Target: NIPSNAP family containing protein from Bosea

Target sequence: MIHQLRIYEIFERNKGAFHARFRDHAMRIMARHGFQIVAMWETASAGRTEFAYILAWPDNETRTAHWTTFLADPEWIEIKRVTSIEYGNLVGIVEDRIMTLTDYSPTGAISA

Starting nanobody, numbered sequentially along the chain: QVQLQESGGGLVQAGGSLRLSCTTSGFTSPLVVVSWFRQAPGEEREFVGAIIAADGKADYADSVKGRFTISRDNAKNTFYLQMNSLKTEDTAVYYCAAIDFKRALLSDEYDYWGQGTQVTVSS

Predicted starting complex, target first:
Amino acid sequence: MIHQLRIYEIFERNKGAFHARFRDHAMRIMARHGFQIVAMWETASAGRTEFAYILAWPDNETRTAHWTTFLADPEWIEIKRVTSIEYGNLVGIVEDRIMTLTDYSPTGAISA
Amino acid sequence: QVQLQESGGGLVQAGGSLRLSCTTSGFTSPLVVVSWFRQAPGEEREFVGAIIAADGKADYADSVKGRFTISRDNAKNTFYLQMNSLKTEDTAVYYCAAIDFKRALLSDEYDYWGQGTQVTVSS
Repeated sequence: MIHQLRIYEIFERNKGAFHARFRDHAMRIMARHGFQIVAMWETASAGRTEFAYILAWPDNETRTAHWTTFLADPEWIEIKRVTSIEYGNLVGIVEDRIMTLTDYSPTGAISA
Repeated sequence: QVQLQESGGGLVQAGGSLRLSCTTSGFTSPLVVVSWFRQAPGEEREFVGAIIAADGKADYADSVKGRFTISRDNAKNTFYLQMNSLKTEDTAVYYCAAIDFKRALLSDEYDYWGQGTQVTVSS
């Protein structure tokens, strides 16, 4: 079991569109491709707003395979194209970290 | 350097066929998807189809389903768009675009595009 932390820079001027795209489309399409979203957060700090989420994967091979099919999904490709035309870029810098759960972490909320 | 290079465009009669090629080079991680787009003068770029680089499965826009086929030759690092039963409305500049796995995790858009090849379908 591995976890993947994703941190997106998002922008106050269009974060409503970002959240709508993620809530109404990305989550559903990710589920279709076998993604397990643990939780999602927004935070703000001086200089930027961030959207963070954690994915759970049984192993790295599964992570790679399911990311591949998700990124190639024609519905998702079209949704990104349309929102880019209407709103511009919704996502800035992306941080991506593969993590191993510590043995003292509380059980249940993050473990698949 | 990462490069995509299209070839095979030209003039063709309606009902005819053309095969476009997209040769890829310089990628430092596995390709995830290779896509074809087209753009007619004064219009926005339109999705044509995409192929998953690893397993060769493809999908297509409704406007070209049944007429266009995407395939690949991993030995030549080349992807093909076979266009059959061409119509005058297929006239456009055709582009290939690609994303590799590492870039796909860190970007919201396709980051690599070819220069385009003109396809002109005459009646």

All structures here are computed rather than measured, so every effect on binding is a prediction.

Round 1: What does tryptophan in place of Asp59, in the nanobody's CDR2, do?

Result: The modelled interface improves greatly, and Trp59 is carried forward. Aspartate touched only the target's Pro74, whereas tryptophan also reaches Ile77, and its broad ring probably suits this nonpolar helical patch. The pose shifts too: the binder's Val32 moves from target Thr68 to Ala72, its Val33 moves from Ala72 to Ile77, its Phe47 gains Arg81, and its Glu44 leaves Ile85.

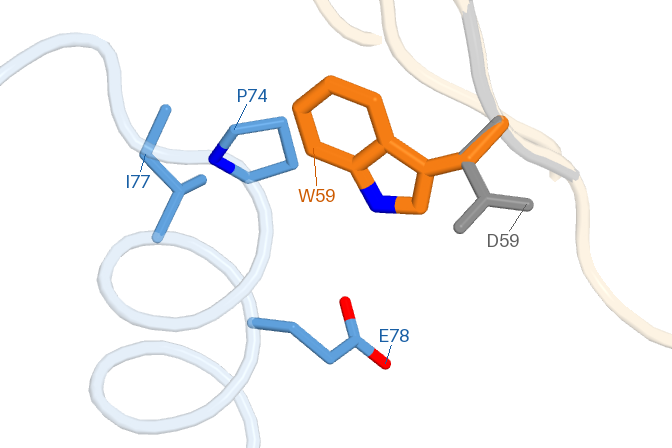
Tryptophan (orange) in place of Asp59 (gray) near target Pro74, Ile77 and Glu78 (blue), with the old binder laid onto the new pose. Only one of the repeated predictions is pictured each time, with dashes for its possible hydrogen bonds; a bond that most other predictions lack is treated as absent in the text.

Round 2: What about valine in place of Ala104 and glutamate in place of Leu105, both in CDR3?

Result: The modelled interface deteriorates sharply, and the binder can no longer be placed reliably. In the best design so far, Ala104 rests on target Leu71, while Leu105 lies against Trp67 and Leu71 and makes a backbone hydrogen bond to Arg6. Added bulk or charge could disturb this hydrophobic fit, but the two effects cannot be separated.

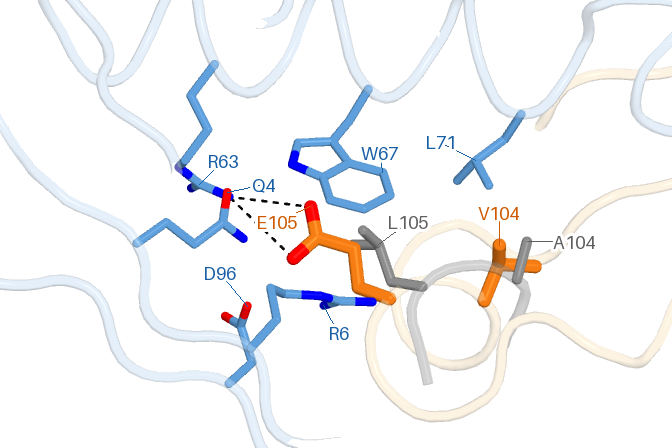
Valine in place of Ala104 and glutamate in place of Leu105, with target residues including Arg6, Trp67 and Leu71.

Round 3: How does phenylalanine in place of Tyr110, in CDR3, fare?

Result: Removing the hydroxyl makes the modelled interface deteriorate. Tyrosine had no consistent contact with the target, and phenylalanine only grazes the target's Ile77, so the contacts do not explain the loss.

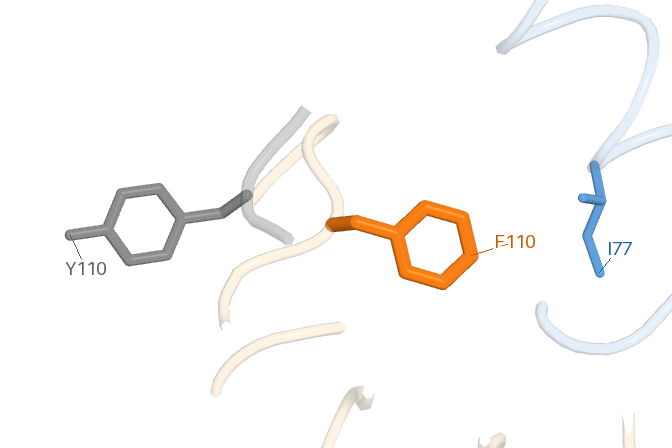
Phenylalanine in place of Tyr110, with target Ile77.

Round 4: What follows from valine in place of Lys57 in CDR2 and aspartate in place of Leu105 in CDR3?

Result: There is a large deterioration in the modelled interface. Valine gives up lysine's contact with target Pro74, and aspartate trades leucine's packing and backbone hydrogen bond for a salt bridge to target Arg6. The binder's Phe101 also loses target Trp67, while its Asp108 leaves Val91 and hydrogen-bonds to the backbone of Leu90. The new polar contacts seem a poor exchange for the packing, though either substitution could be responsible.

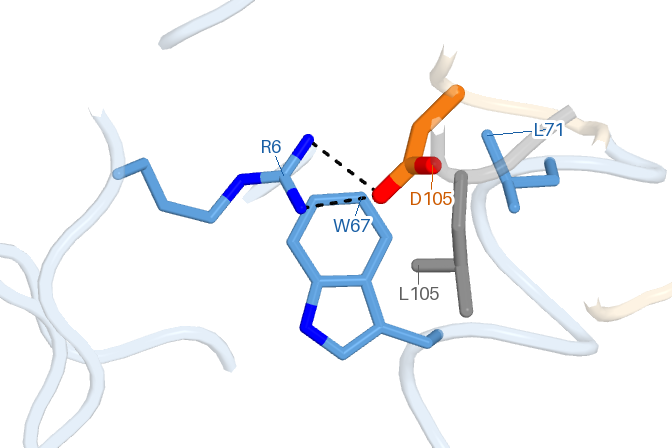
Aspartate in place of Leu105, with target Arg6, Trp67 and Leu71.

Round 5: What happens with tyrosine in place of Ala104, in CDR3?

Result: The modelled interface deteriorates severely, leaving no dependable pose. Alanine's methyl group sat against target Leu71, probably with little room to spare. That would also fit the outcome of the earlier pair containing valine here.

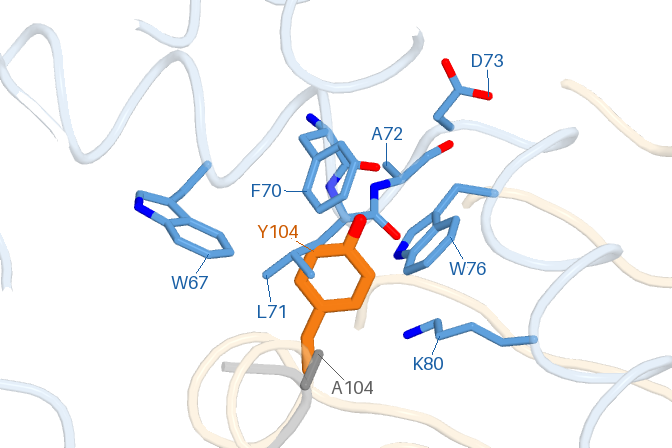
Tyrosine in place of Ala104, laid onto the earlier design's pose, with target residues including Trp67, Leu71 and Trp76.

Round 6: How do phenylalanine in place of Val32 in CDR1 and tyrosine in place of Glu109 in CDR3 fare together?

Result: With this pair the modelled interface deteriorates greatly, and the binder's position becomes uncertain. Val32 had touched target Ala72, and Glu109 target Asn89. A ring at position 32 may crowd the target's helix, but the tyrosine could also be the cause.

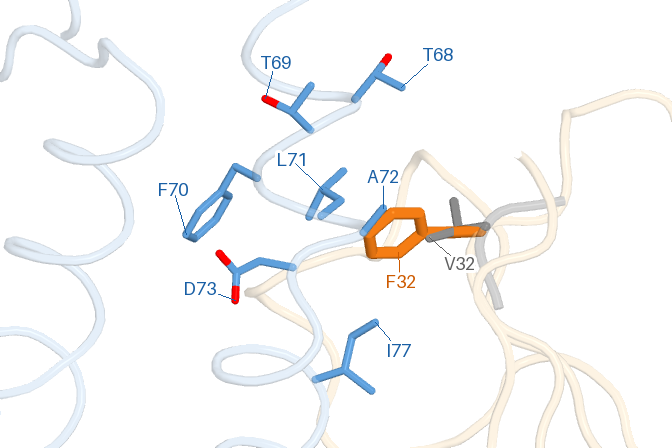
Phenylalanine in place of Val32, laid onto the earlier design's pose, with target residues including Thr68, Leu71 and Ala72.

Round 7: What comes of methionine in place of Trp59, in CDR2?

Result: The modelled interface deteriorates markedly. Methionine still touches target Pro74 and Ile77, so a change of partners is not the explanation. A thin, flexible chain may cover them less well than a rigid indole.

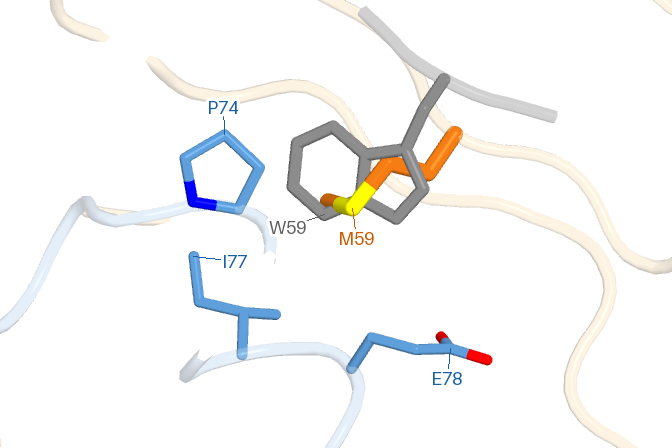
Methionine in place of Trp59, with target Pro74, Ile77 and Glu78.

Round 8: What about leucine in place of Phe101 and tyrosine in place of Ser107, both in CDR3?

Result: Together they make the modelled interface deteriorate. Phenylalanine lay against target Trp67, Thr68 and Leu71, whereas leucine merely brushes Thr64, Thr68 and Leu71. Position 107 has no lasting contact either way, and the binder's Glu109 loses target Asn89. The missing ring is a plausible cause, though it is not isolated here.

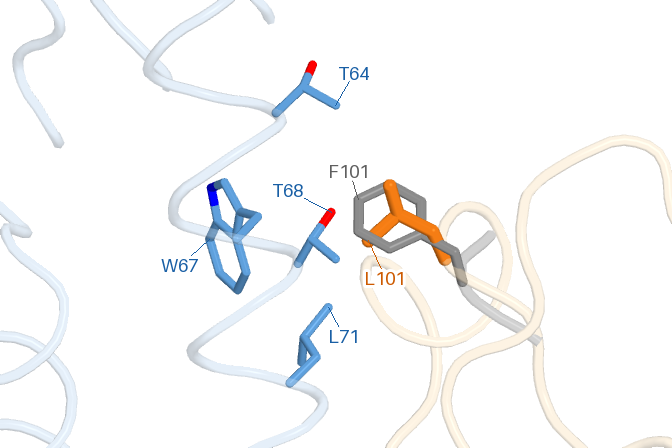
Leucine in place of Phe101, with target Thr64, Trp67, Thr68 and Leu71.

Round 9: What do leucine in place of Val33 in CDR1 and arginine in place of Glu109 in CDR3 do?

Result: The modelled interface holds about steady, and neither substitution is kept. Leucine meets target Ile77 as valine did, while arginine only skims target Asn89, against which glutamate had rested.

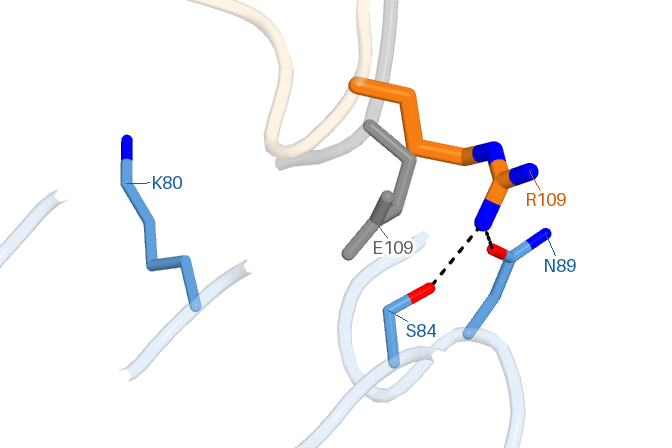
Arginine in place of Glu109, with target Lys80, Ser84 and Asn89.

Round 10: And leucine in place of Val33 on its own?

Result: Now the modelled interface deteriorates steeply. Leucine retains target Ile77 and the binder's Phe101 gains target Thr64, so the contacts offer no clear reason. Comparison with the previous round suggests that Arg109 offset a cost of the longer side chain.

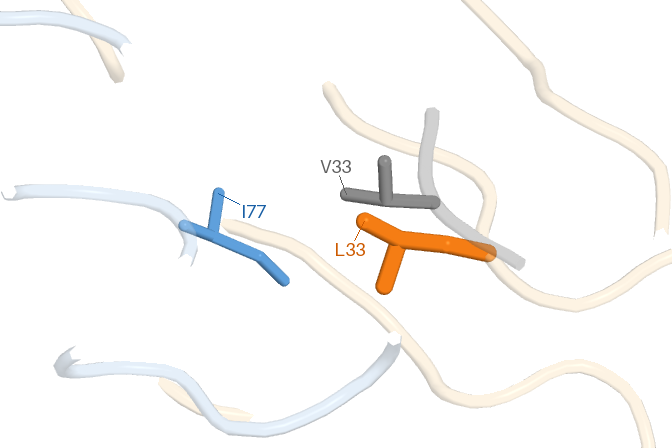
Leucine in place of Val33, with target Ile77.

Round 11: How does tyrosine in place of Trp59, in CDR2, fare?

Result: The modelled interface deteriorates by a wide margin. Tyrosine keeps target Pro74 but exchanges Ile77 for Ala72, and the binder's Leu105 loses target Leu71. Taken with aspartate and methionine, this suggests that tryptophan's size and shape matter more than simply being aromatic or hydrophobic.

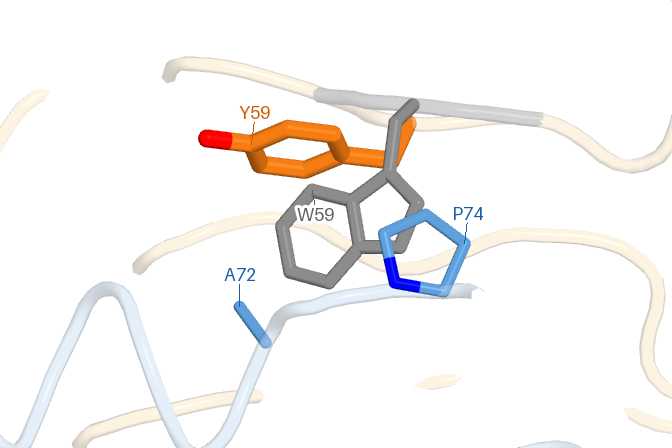
Tyrosine in place of Trp59 near target Ala72 and Pro74, with the old binder laid onto the new pose.

Round 12: What happens with methionine in place of Leu106, in CDR3?

Result: The modelled interface improves, and Met106 joins Trp59 in the best design so far. Leucine touched only target Val94, while methionine extends to Asp96 as well, and the binder's Leu105 now also packs against target Arg6. A longer, unbranched chain probably lies more easily along this target strand.

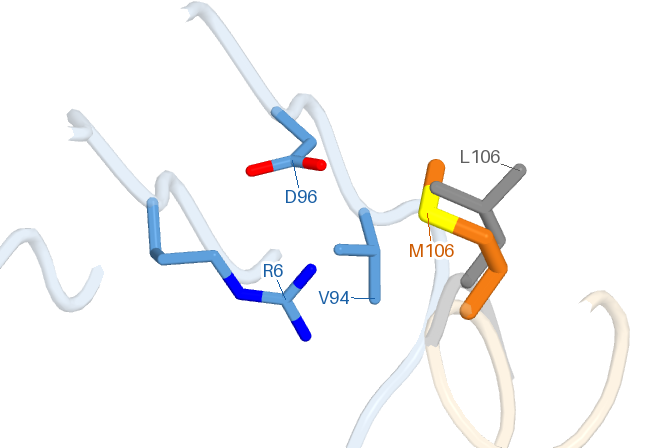
Methionine in place of Leu106, with target Arg6, Val94 and Asp96.

Round 13: What does glutamine in place of Phe101, in CDR3, do?

Result: It makes the modelled interface deteriorate sharply. Packing against target Trp67, Thr68 and Leu71 gives way to a hydrogen bond with Thr68. On this largely nonpolar helix face, that bond apparently cannot make up for a ring.

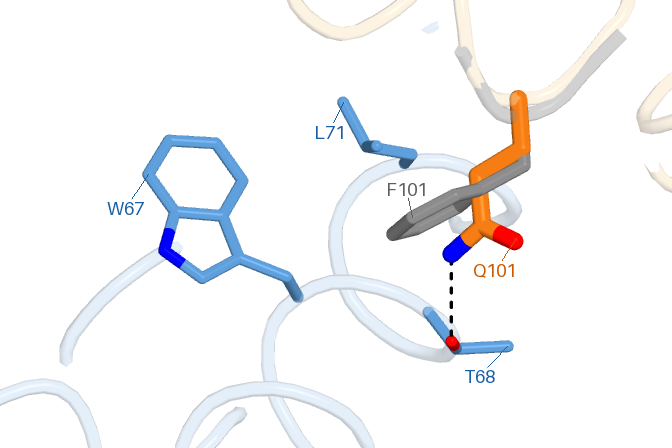
Glutamine in place of Phe101, with target Trp67, Thr68 and Leu71.

Round 14: What comes of tyrosine in place of Phe101 and asparagine in place of Glu109, both in CDR3?

Result: The modelled interface improves, and both are carried forward. Tyrosine preserves the ring's contacts with target Trp67, Thr68 and Leu71. Where glutamate only leaned on target Asn89, asparagine hydrogen-bonds to Ser84 and Asn89, although the binder's Leu105 loses its packing against target Arg6. A short, neutral amide may suit these polar partners, but neither substitution can take the credit alone.

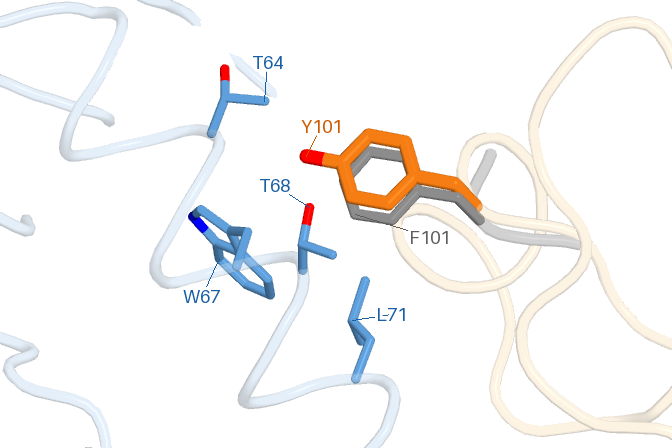
Tyrosine in place of Phe101, with target Thr64, Trp67, Thr68 and Leu71.

Round 15: What about glutamine in place of Lys57, in CDR2?

Result: The modelled interface is essentially unchanged, and lysine stays. Both side chains rest on target Pro74, which suggests that the positive charge matters little here.

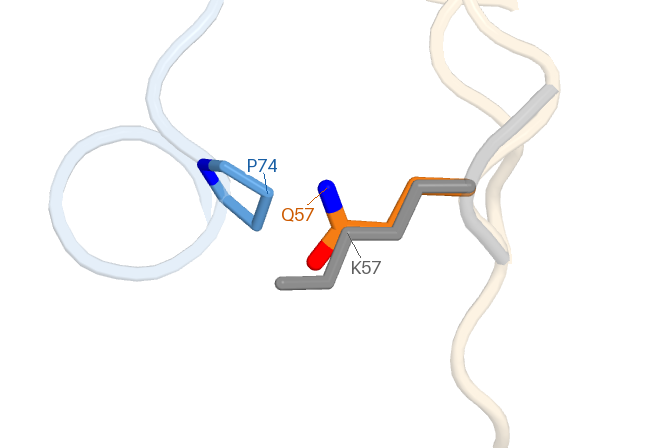
Glutamine in place of Lys57, with target Pro74.

Round 16: What follows from proline in place of Ile52, in CDR2?

Result: The modelled interface deteriorates. Isoleucine spanned target Ala72 and Pro74, but proline scarcely reaches Ala72. The binder's Trp59 and Asn109 lose hydrogen bonds to target Glu78 and Ser84 respectively, its Tyr101 trades Thr68 for Thr64, and its Val32 gains Leu71. Proline may both remove packing and reshape the loop.

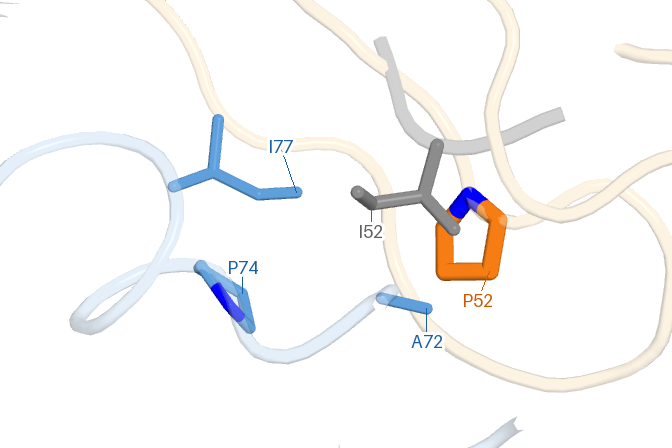
Proline in place of Ile52, with target Ala72, Pro74 and Ile77.

The best design overall comes from round 14 and carries Trp59, Tyr101, Met106 and Asn109. Its interface is confidently modelled, and is predicted to be far better than that of the starting nanobody.

Final sequence: QVQLQESGGGLVQAGGSLRLSCTTSGFTSPLVVVSWFRQAPGEEREFVGAIIAADGKAWYADSVKGRFTISRDNAKNTFYLQMNSLKTEDTAVYYCAAIDYKRALMSDNYDYWGQGTQVTVSS

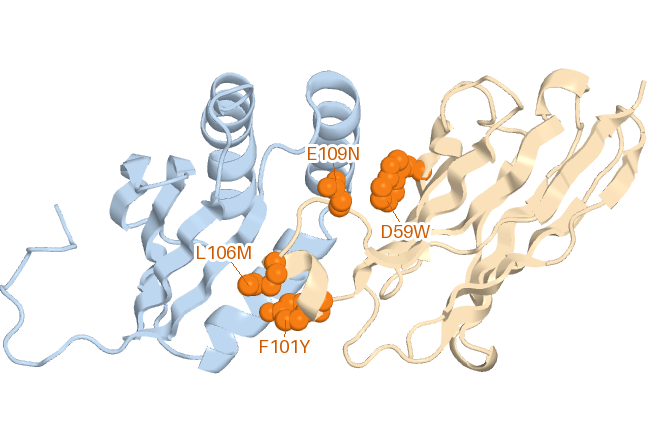
The final complex, with the target in pale blue, the binder in pale orange and the side chains that differ from the start as orange spheres.

What does this target want from a binder? The predictions favor aromatic rings on its helical surface: tryptophan at binder position 59 over target Pro74 and Ile77, and tyrosine or phenylalanine at 101 over Trp67, Thr68 and Leu71. Around these they favor small side chains at the binder's Val33 and Ala104, and possibly Val32, along with hydrophobic Ile52 and Leu105 and either lysine or glutamine at 57. Methionine is preferred at 106, along target Val94 and Asp96.

In the final model, the binder's Asp108 forms a salt bridge with target Arg21, its Asn109 hydrogen-bonds to Ser84 and Asn89, and its framework Phe37 and Phe47 lie against Arg81. The predictions disfavor smaller residues at binder position 59, extra bulk at 33 or 104, proline at 52 and removal of the Tyr110 hydroxyl. They also weigh against trading nonpolar packing for polar contacts at 101 or 105, although acidic residues at 105 were tried only alongside other substitutions.